Student: The target is a transcriptional regulator from Acidicapsa, possibly just one domain of it: MSAANPIELRNAEPVYQEEVLWREFWVSLASLLRSYTAAHGLNRKEQATVELGEGTITVRAGLRWLRLDRQASEVIWTSENGTTGTMNLTEDGKLKSVAGEEEMDMQAEAWARELMQ

The starting nanobody, numbered sequentially along its chain, is: QVQLQESGGGLVQAGGSLRLTCALSERSSSIKILGWFRQPPGKEREFVASLFWSSGSTHYTDSVKGRFTISRDNAENTLYLQMNSLKTEDTAVYYCAAARFGISTSPSSYDYWGQGTQVTVSS

Backbone model:
């Protein structure tokens, strides 16, 4: 198995190697959300839940929630208020939107902080 | 929940300036992204400008770049839109909006909305 290098076209299966990367980032993102919601919840009465699916992550804290849906590198977020937006995972581990990019851990912390308020 | 209230709209001659103000009713701790949208007569609401509260990063629709400036005052819990070199096509109801989870040019990303303030630019 090749190392986690930048994607190059070898053989006929570059999409498979990218999908392994995106799945690894997805698992990492769920783990970050679990860690940050736990940390922000230390002074709260409510515990957060983080449910990880193949292409989904759902974070709930009481009546507040954030659902993430992934296809390849594209991520759609949706909230309990019905608001929604689109981001992309990047190969160097960031979440990118129209206004810029943020490290996955920084974005997870911001989402956790908002949900646990 | 946070409430947003716009002010500063009115009638202005083309080439003129206006400054819109959006007051937030709560502290900004839960609000990450602020934006201005506008709805021209007979058209859908469209993105004008956004500001990411923590970093101060801004984003503008192309038609207002260089003429409009979005800014904030943390001490007053206030968002501004300075509109210079106004054109008749800037005529619209202007709304401020706030989002919890992500920057977007789509209204569907914003959780909270003001009531709107009319800006009319006459030739």
């Amino acid at each position: 198995m090749s190392a986690a290098n930048p994607i190059e076209l070898r053989n006929a299966e570059p999409v498979y190697q990218e999908e392994v990367l995106w799945r690894e980032f997805w698992v990492s993102l769920a783990s970050l959300l679990r860690s940050y919601t736990a940390a922000h919840g230390l002074n709260r009465k409510e515990q957060a839940t983080v449910e990880l699916g193949e292409g989904t992550i759902t974070v709930r804290a009481g009546l507040r929630w954030l659902r993430l849906d992934r296809q390849a590198s594209e991520v759609i977020w949706t909230s309990e208020n019905g608001t929604t937006g689109t981001m992309n995972l990047t190969e160097d581990g960031k979440l990118k939107s129209v206004a810029g990019e943020e490290e996955m851990d920084m974005q997870a912390e911001a989402w956790a902080r908002e949900l646990m308020q | 929940q946070v409430q947003l209230q716009e002010s500063g709209g009115g009638l202005v001659q083309a080439g003129g300036s206006l400054r819109l103000t959006c007051a937030l009713s709560e502290r900004s701790s839960s609000i990450k992204i602020l934006g201005w949208f506008r709805q021209p007569p007979g058209k859908e609401r469209e993105f004008v400008a956004s500001l990411f509260w923590s970093s101060g990063s801004t984003h503008y629709t192309d038609s207002v770049k260089g003429r409009f400036t979005i800014s904030r005052d943390n001490a007053e819990n206030t968002l501004y839109l300075q509109m210079n070199s106004l054109k008749t096509e800037d005529t619209a109801v202007y709304y401020c909006a706030a989002a919890r989870f992500g920057i977007s040019t789509s209204p569907s990303s914003y959780d909270y909305w003001g009531q709107g303030t009319q800006v009319t630019v006459s030739s």

Tutor: All structures and binding outcomes here are computed by a model, and none is measured.

Student: Is I103K something I'd regret ordering, binding-wise?

Tutor: Probably; predicted binding gets much worse. I103, in the binder's CDR3 loop, rests against the target's A99, and with lysine the model finds no reliable placement for the binder. A charged tip is likely a poor partner for alanine's methyl group. The starting design remains our template, the best so far, on which each mutant is built.

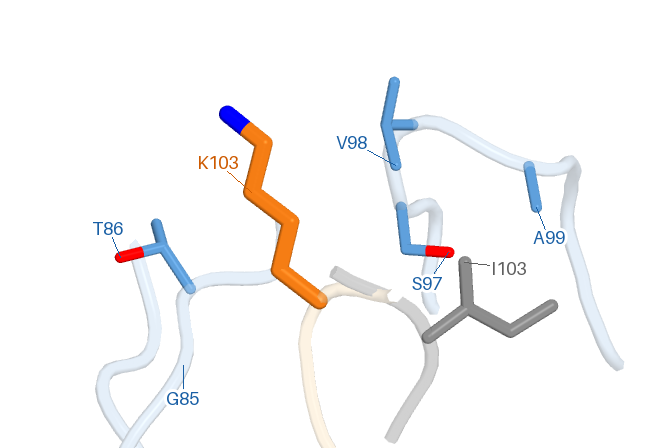
I103K laid onto the template's pose near target V98 and A99, with the old side chain gray, the new one orange and the target's residues blue. Throughout, dashed lines are the polar contacts of just the one model drawn; some don't hold up in repeat predictions, and the text doesn't count them.

Student: Suppose someone swapped in S30N and Y110H. Would that be an upgrade?

Tutor: No, a large predicted downgrade. S30 in CDR1 only grazes the target's E114 and Q117, and Y110 in CDR3 just brushes its T83. The mutant has no dependable pose. Such light contacts don't explain the loss, and we can't tell which replacement is responsible.

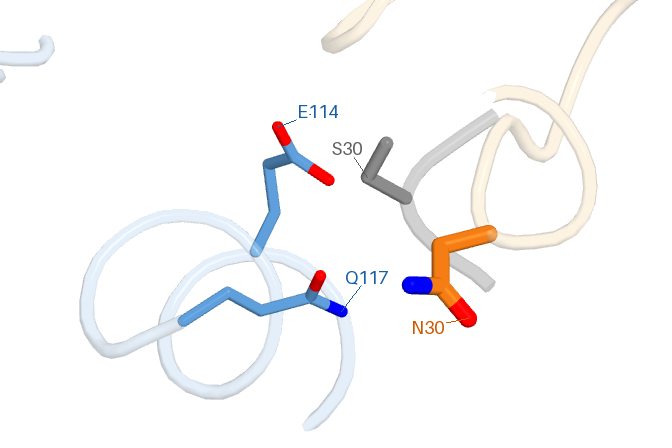
S30N laid onto the template's pose, beside target E114 and Q117.

Student: How would S109A change the binder's engagement with the target?

Tutor: It sharply weakens predicted engagement. S109 in CDR3 lies against the target's W77 and hydrogen-bonds to the backbone of its T84. Alanine lacks the hydroxyl for that bond, and the docking becomes uncertain. This template may depend on the bond to hold the loop against the target's strand.

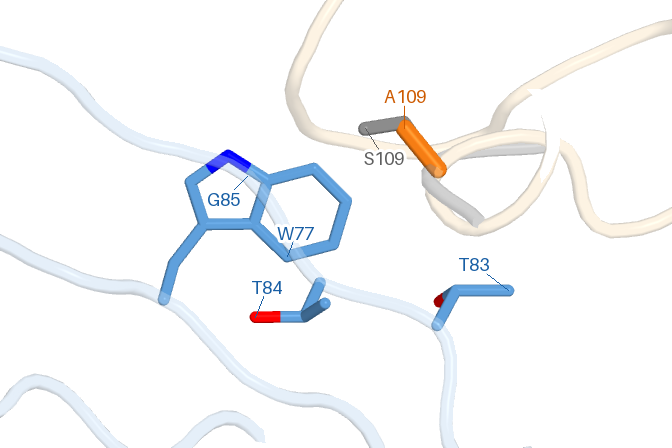
S109A laid onto the template's pose, with target W77 and T84.

Student: Is F101L tolerated without loss of affinity?

Tutor: No, much of the predicted affinity is lost. F101 in CDR3 nestles among the target's L66, W77 and S79 on the strands and W111, E114 and L115 on a helix, while its backbone hydrogen-bonds to W111. With leucine, no convincing complex emerges. Leucine is hydrophobic too, but it probably can't fill this pocket as a broad, flat ring does.

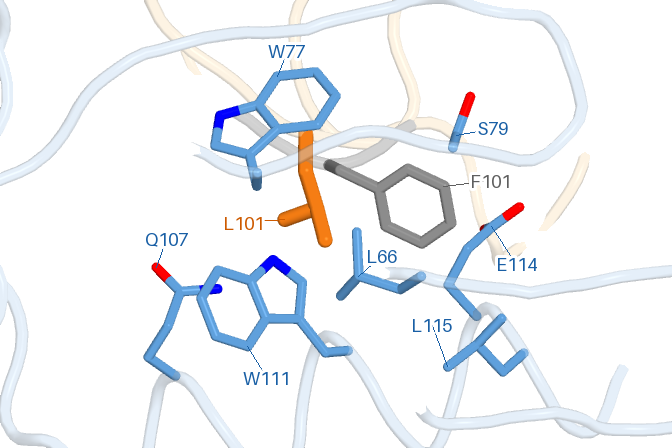
F101L laid onto the template's pose, among target L66, W77, W111 and L115.

Student: Would I regret ordering S109Y?

Tutor: Probably; binding is expected to fall steeply. The serine's contacts with target W77 and T84 give way to an unresolved pose. Tyrosine has a hydroxyl, but at the far end of a bulky ring, so it is unlikely to reproduce serine's short bond to the backbone and may crowd the site.

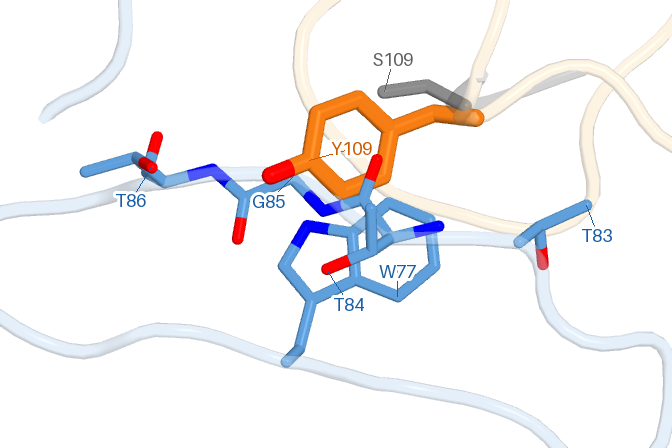
S109Y laid onto the template's pose, near target W77, T84 and G85.

Student: Suppose S30T and F101W went in together. Is that an upgrade?

Tutor: No, the model calls it a major downgrade. It can't place the binder with any certainty, so neither S30's light touch on target E114 and Q117 nor F101's seat in the pocket has a clear successor. Tryptophan's double ring may be too large, though S30T could also contribute.

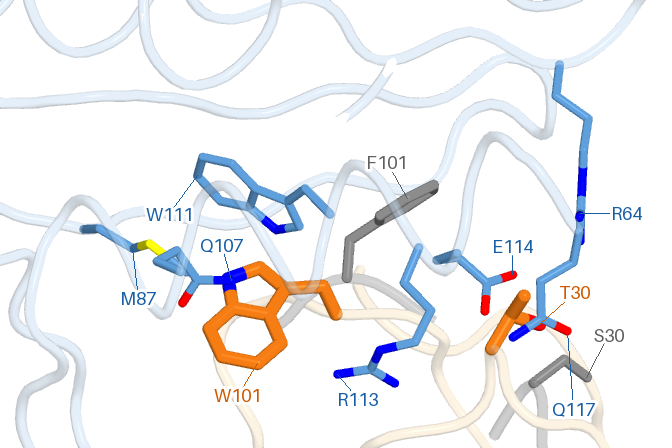
F101W and S30T laid onto the template's pose, with target W111, E114 and Q117.

Student: What would S30M do to engagement?

Tutor: It weakens engagement considerably in the prediction. Where serine skimmed the target's E114 and Q117, methionine settles against Q117, and the whole binder shifts. The longer side chain may gain its contact at the expense of the fit elsewhere.

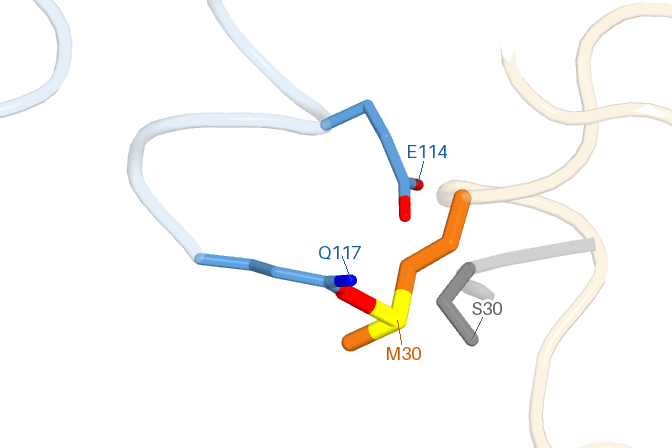
S30M beside target E114 and Q117.

Student: Is I31N tolerated without loss of affinity?

Tutor: Yes, and predicted affinity even improves. I31 in CDR1 has no consistent contact with the target, whereas asparagine lies against R113 on the helix. The binder's neighboring K32, which starts out near the like-charged R113, also gains a salt bridge to target E114. A small polar residue seems to suit this charged surface and may let the loop sit more favorably. The I31N mutant becomes the template.

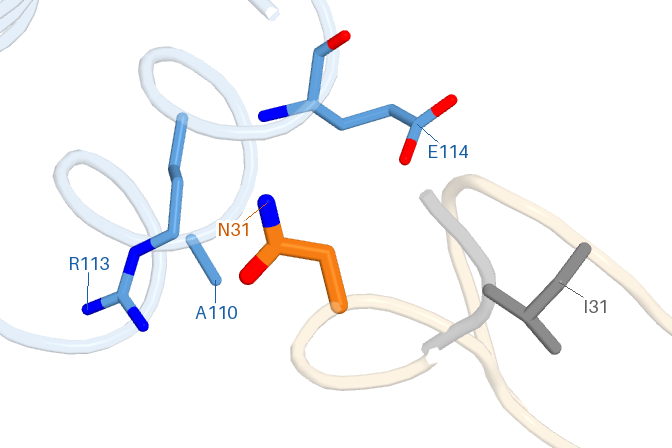
I31N with the old binder laid onto the new pose, next to target A110, R113 and E114.

Student: Are Y110N and D111R a pair I'd regret ordering?

Tutor: Probably; modelled binding drops a long way. Binder position 110 loses its faint contact with target T83. D111 in CDR3 hydrogen-bonds to the target's N81 and T83, whereas arginine still leans on T83 but makes neither bond. The binder also loses R100's hydrogen bond to target S79 and the backbone pairing of S108 with target T84.

Student: Does anything form in their place?

Tutor: The binder's N31 gains hydrogen bonds to target E114 and Q117, and its framework F47 meets target V98. These apparently can't make up for a loosened CDR3, though the blame can't be divided between the two replacements.

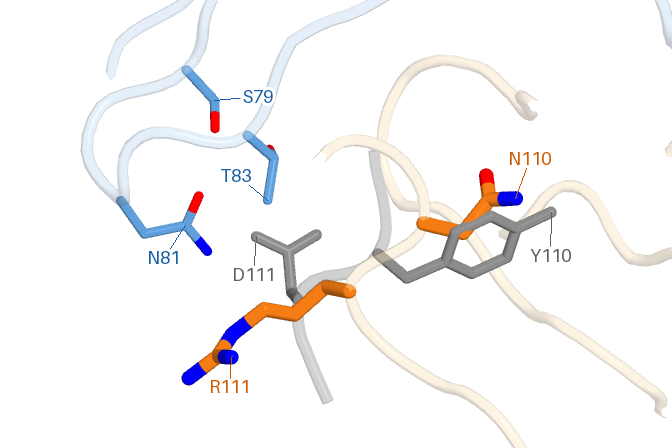
D111R and Y110N, with target S79, N81 and T83.

Student: Suppose someone swapped in F101Y. Would binding get an upgrade?

Tutor: No, a severe downgrade is predicted. Tyrosine adds just a hydroxyl to the ring, yet the well-defined fit among target L66, W77, W111 and L115 gives way to a doubtful pose. The pocket may lack either room or a bonding partner for that polar group.

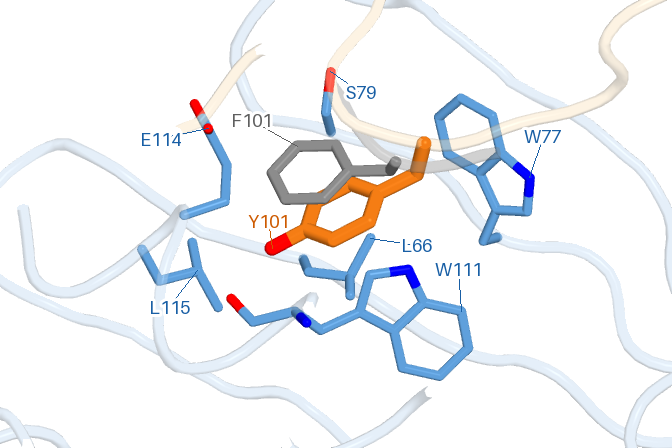
F101Y laid onto the template's pose, among target L66, W77, S79 and W111.

Student: How would F101L change engagement now that the template carries N31?

Tutor: It again greatly weakens computed engagement. The ring's contacts with the target's strands and helix are replaced by no trustworthy arrangement. The gain in CDR1 doesn't seem to make the phenylalanine dispensable.

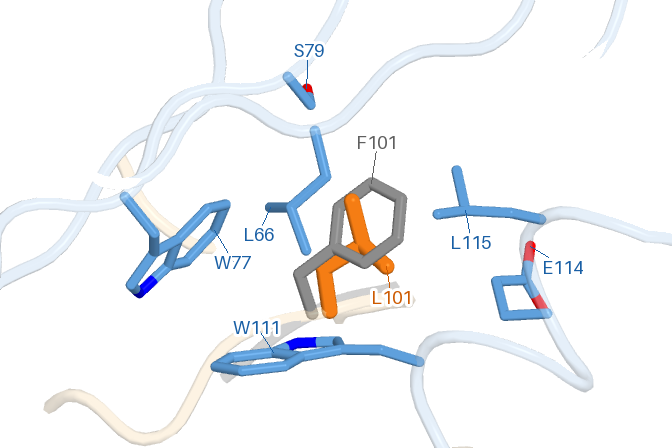
F101L with target L66, W77, W111 and L115.

Student: Are T58Y and F101H tolerated together?

Tutor: No, expected affinity falls heavily. T58 in CDR2 has only a glancing contact with target A99, F101 occupies the pocket, and the mutant can't be docked reliably. Histidine's smaller, more polar ring is the likelier culprit, but this pair doesn't isolate it.

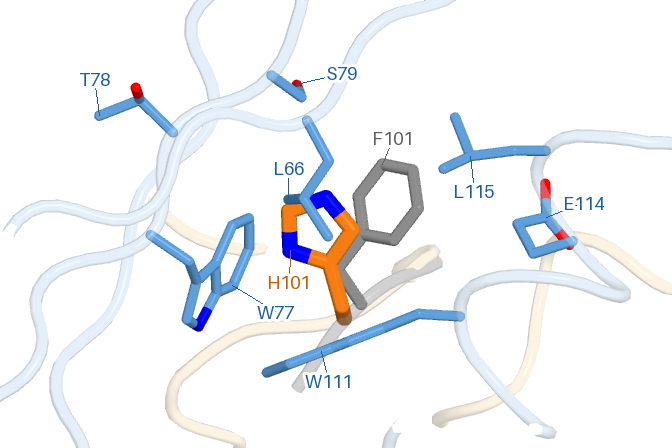
F101H laid onto the template's pose, among target L66, W77, W111 and L115.

Student: Would I regret ordering S104E with S109A?

Tutor: No, the pair improves predicted binding. S104 in CDR3 has no lasting contact, but glutamate reaches the target's G85 and hydrogen-bonds to the backbone of its T86. The binder's A109 stays against target W77 while giving up serine's bond to T84. Both replacements join N31 in the template.

Student: How does that square with S109A on its own?

Tutor: Perhaps E104 supplies another tie to the same strand, making serine's bond unnecessary. But the earlier mutant also lacked N31, and S104E never appears alone, so the credit belongs to the pair in this background.

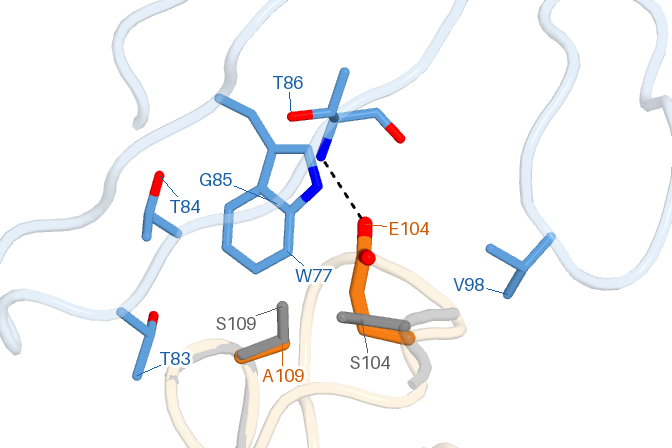
S109A and S104E, with target W77, T84, G85 and T86.

Student: Suppose R100Y were swapped in. An upgrade?

Tutor: No, a large downgrade in the model. R100 in CDR3 forms a salt bridge with the target's E80, hydrogen-bonds to its S79 and lies along its E114. With tyrosine, the binder's position is uncertain. Losing the positive charge removes a possible repulsion from target R64 nearby, but the salt bridge and arginine's reach probably matter more.

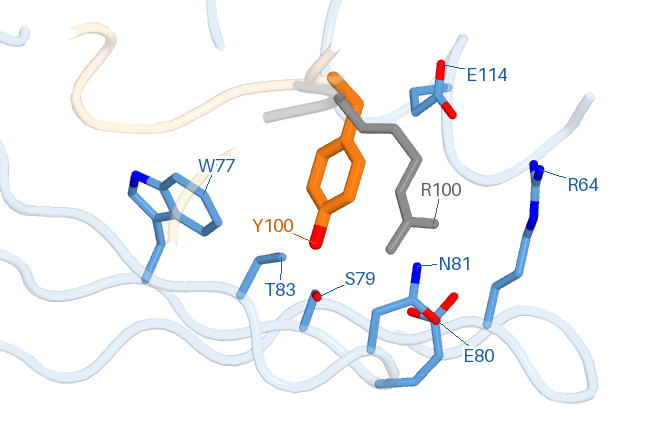
R100Y laid onto the template's pose, near target R64, S79, E80 and E114.

Student: How would E26D with F101H affect engagement?

Tutor: They weaken predicted engagement drastically. E26 in CDR1 makes no regular contact with the target, while F101 holds the pocket, and the mutant yields no credible pose. Histidine has now fared badly with two different companions, which points toward it without proving the case.

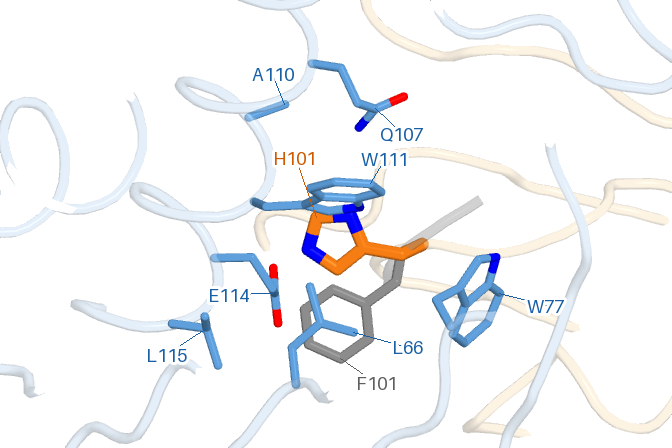
F101H laid onto the template's pose, with target L66, W77, A110 and W111.

Student: Can N31Y and F101Y go in without loss of affinity?

Tutor: No, the predicted loss is large. In this template, N31 sits against the target's A110 and R113, hydrogen-bonding to R113 and to the backbone of A110. With the two tyrosines, neither those contacts nor the pocket's can be established. A bulky ring is unlikely to mimic asparagine's compact amide, but F101Y was damaging alone and could account for the whole result.

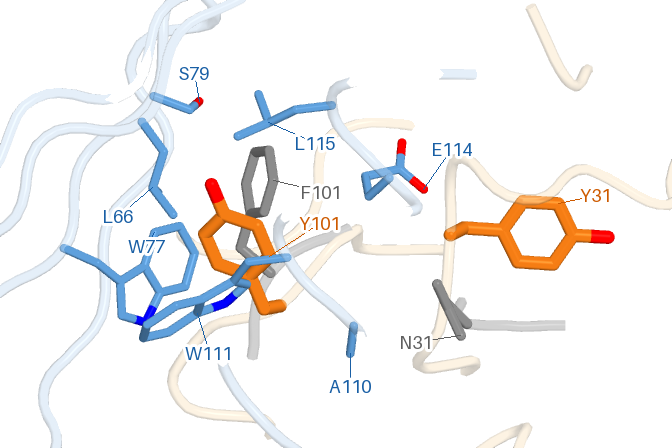
F101Y and N31Y laid onto the template's pose, with target W77, A110, W111 and E114.

Student: Is D111S an order I'd regret?

Tutor: Probably; computed binding is much poorer. D111 rests on the target's T83 and hydrogen-bonds to both it and N81, and with serine the model settles on no firm pose. One short hydroxyl probably can't do the work of a carboxylate with two accepting oxygens. That would also fit the loss of both bonds in the mutant with arginine here.

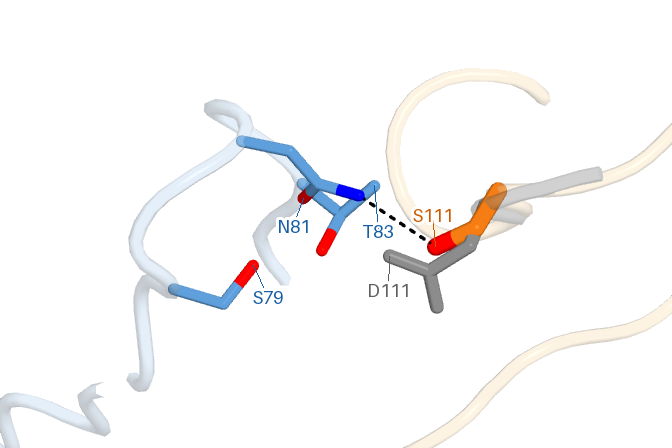
D111S near target S79, N81 and T83.

Student: Which design comes out best overall?

Tutor: The template carrying I31N, S104E and S109A. Its predicted binding is far better than the starting design's, and the model is confident of its interface. Its sequence is: QVQLQESGGGLVQAGGSLRLTCALSERSSSNKILGWFRQPPGKEREFVASLFWSSGSTHYTDSVKGRFTISRDNAENTLYLQMNSLKTEDTAVYYCAAARFGIETSPSAYDYWGQGTQVTVSS

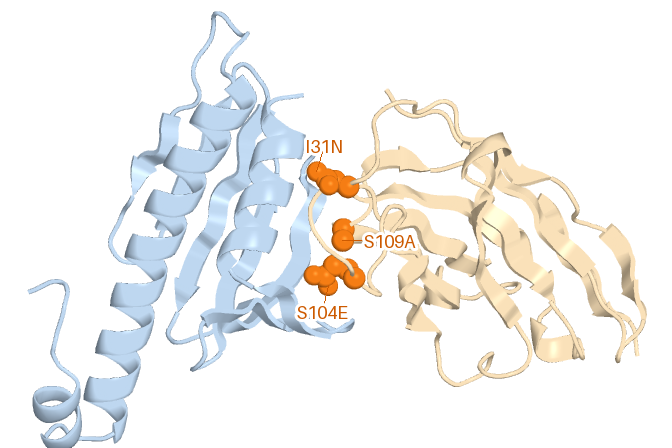
The whole final complex, with the target pale blue, the binder pale orange and the side chains that differ from the start as orange spheres.

Student: So what does this target want from a binder?

Tutor: The predictions favor phenylalanine at binder position 101, in the pocket lined by target L66, W77, W111 and L115. Around it, they favor arginine at 100 for target S79 and E80, aspartate at 111 for target N81 and T83, and a hydrophobic residue such as isoleucine at 103 for target A99.

Along the target's strand from T84 to T86, they favor hydrogen bonds to the backbone, made in the best design by the binder's S108 backbone and E104 side chain. Binder position 109 does best small, against target W77, with alanine succeeding only alongside E104 and N31. On the helix, they favor a compact polar residue, the binder's N31, for target A110 and R113, with the binder's K32 pairing with target E114.

The modelled results argue against any of the tested substitutes for the binder's F101, lysine at 103, bulk at 30 or 109, and giving up the charged side chains at 100 and 111. Both predicted gains involve placing a polar side chain where the binder had no steady contact, while leaving those anchors intact.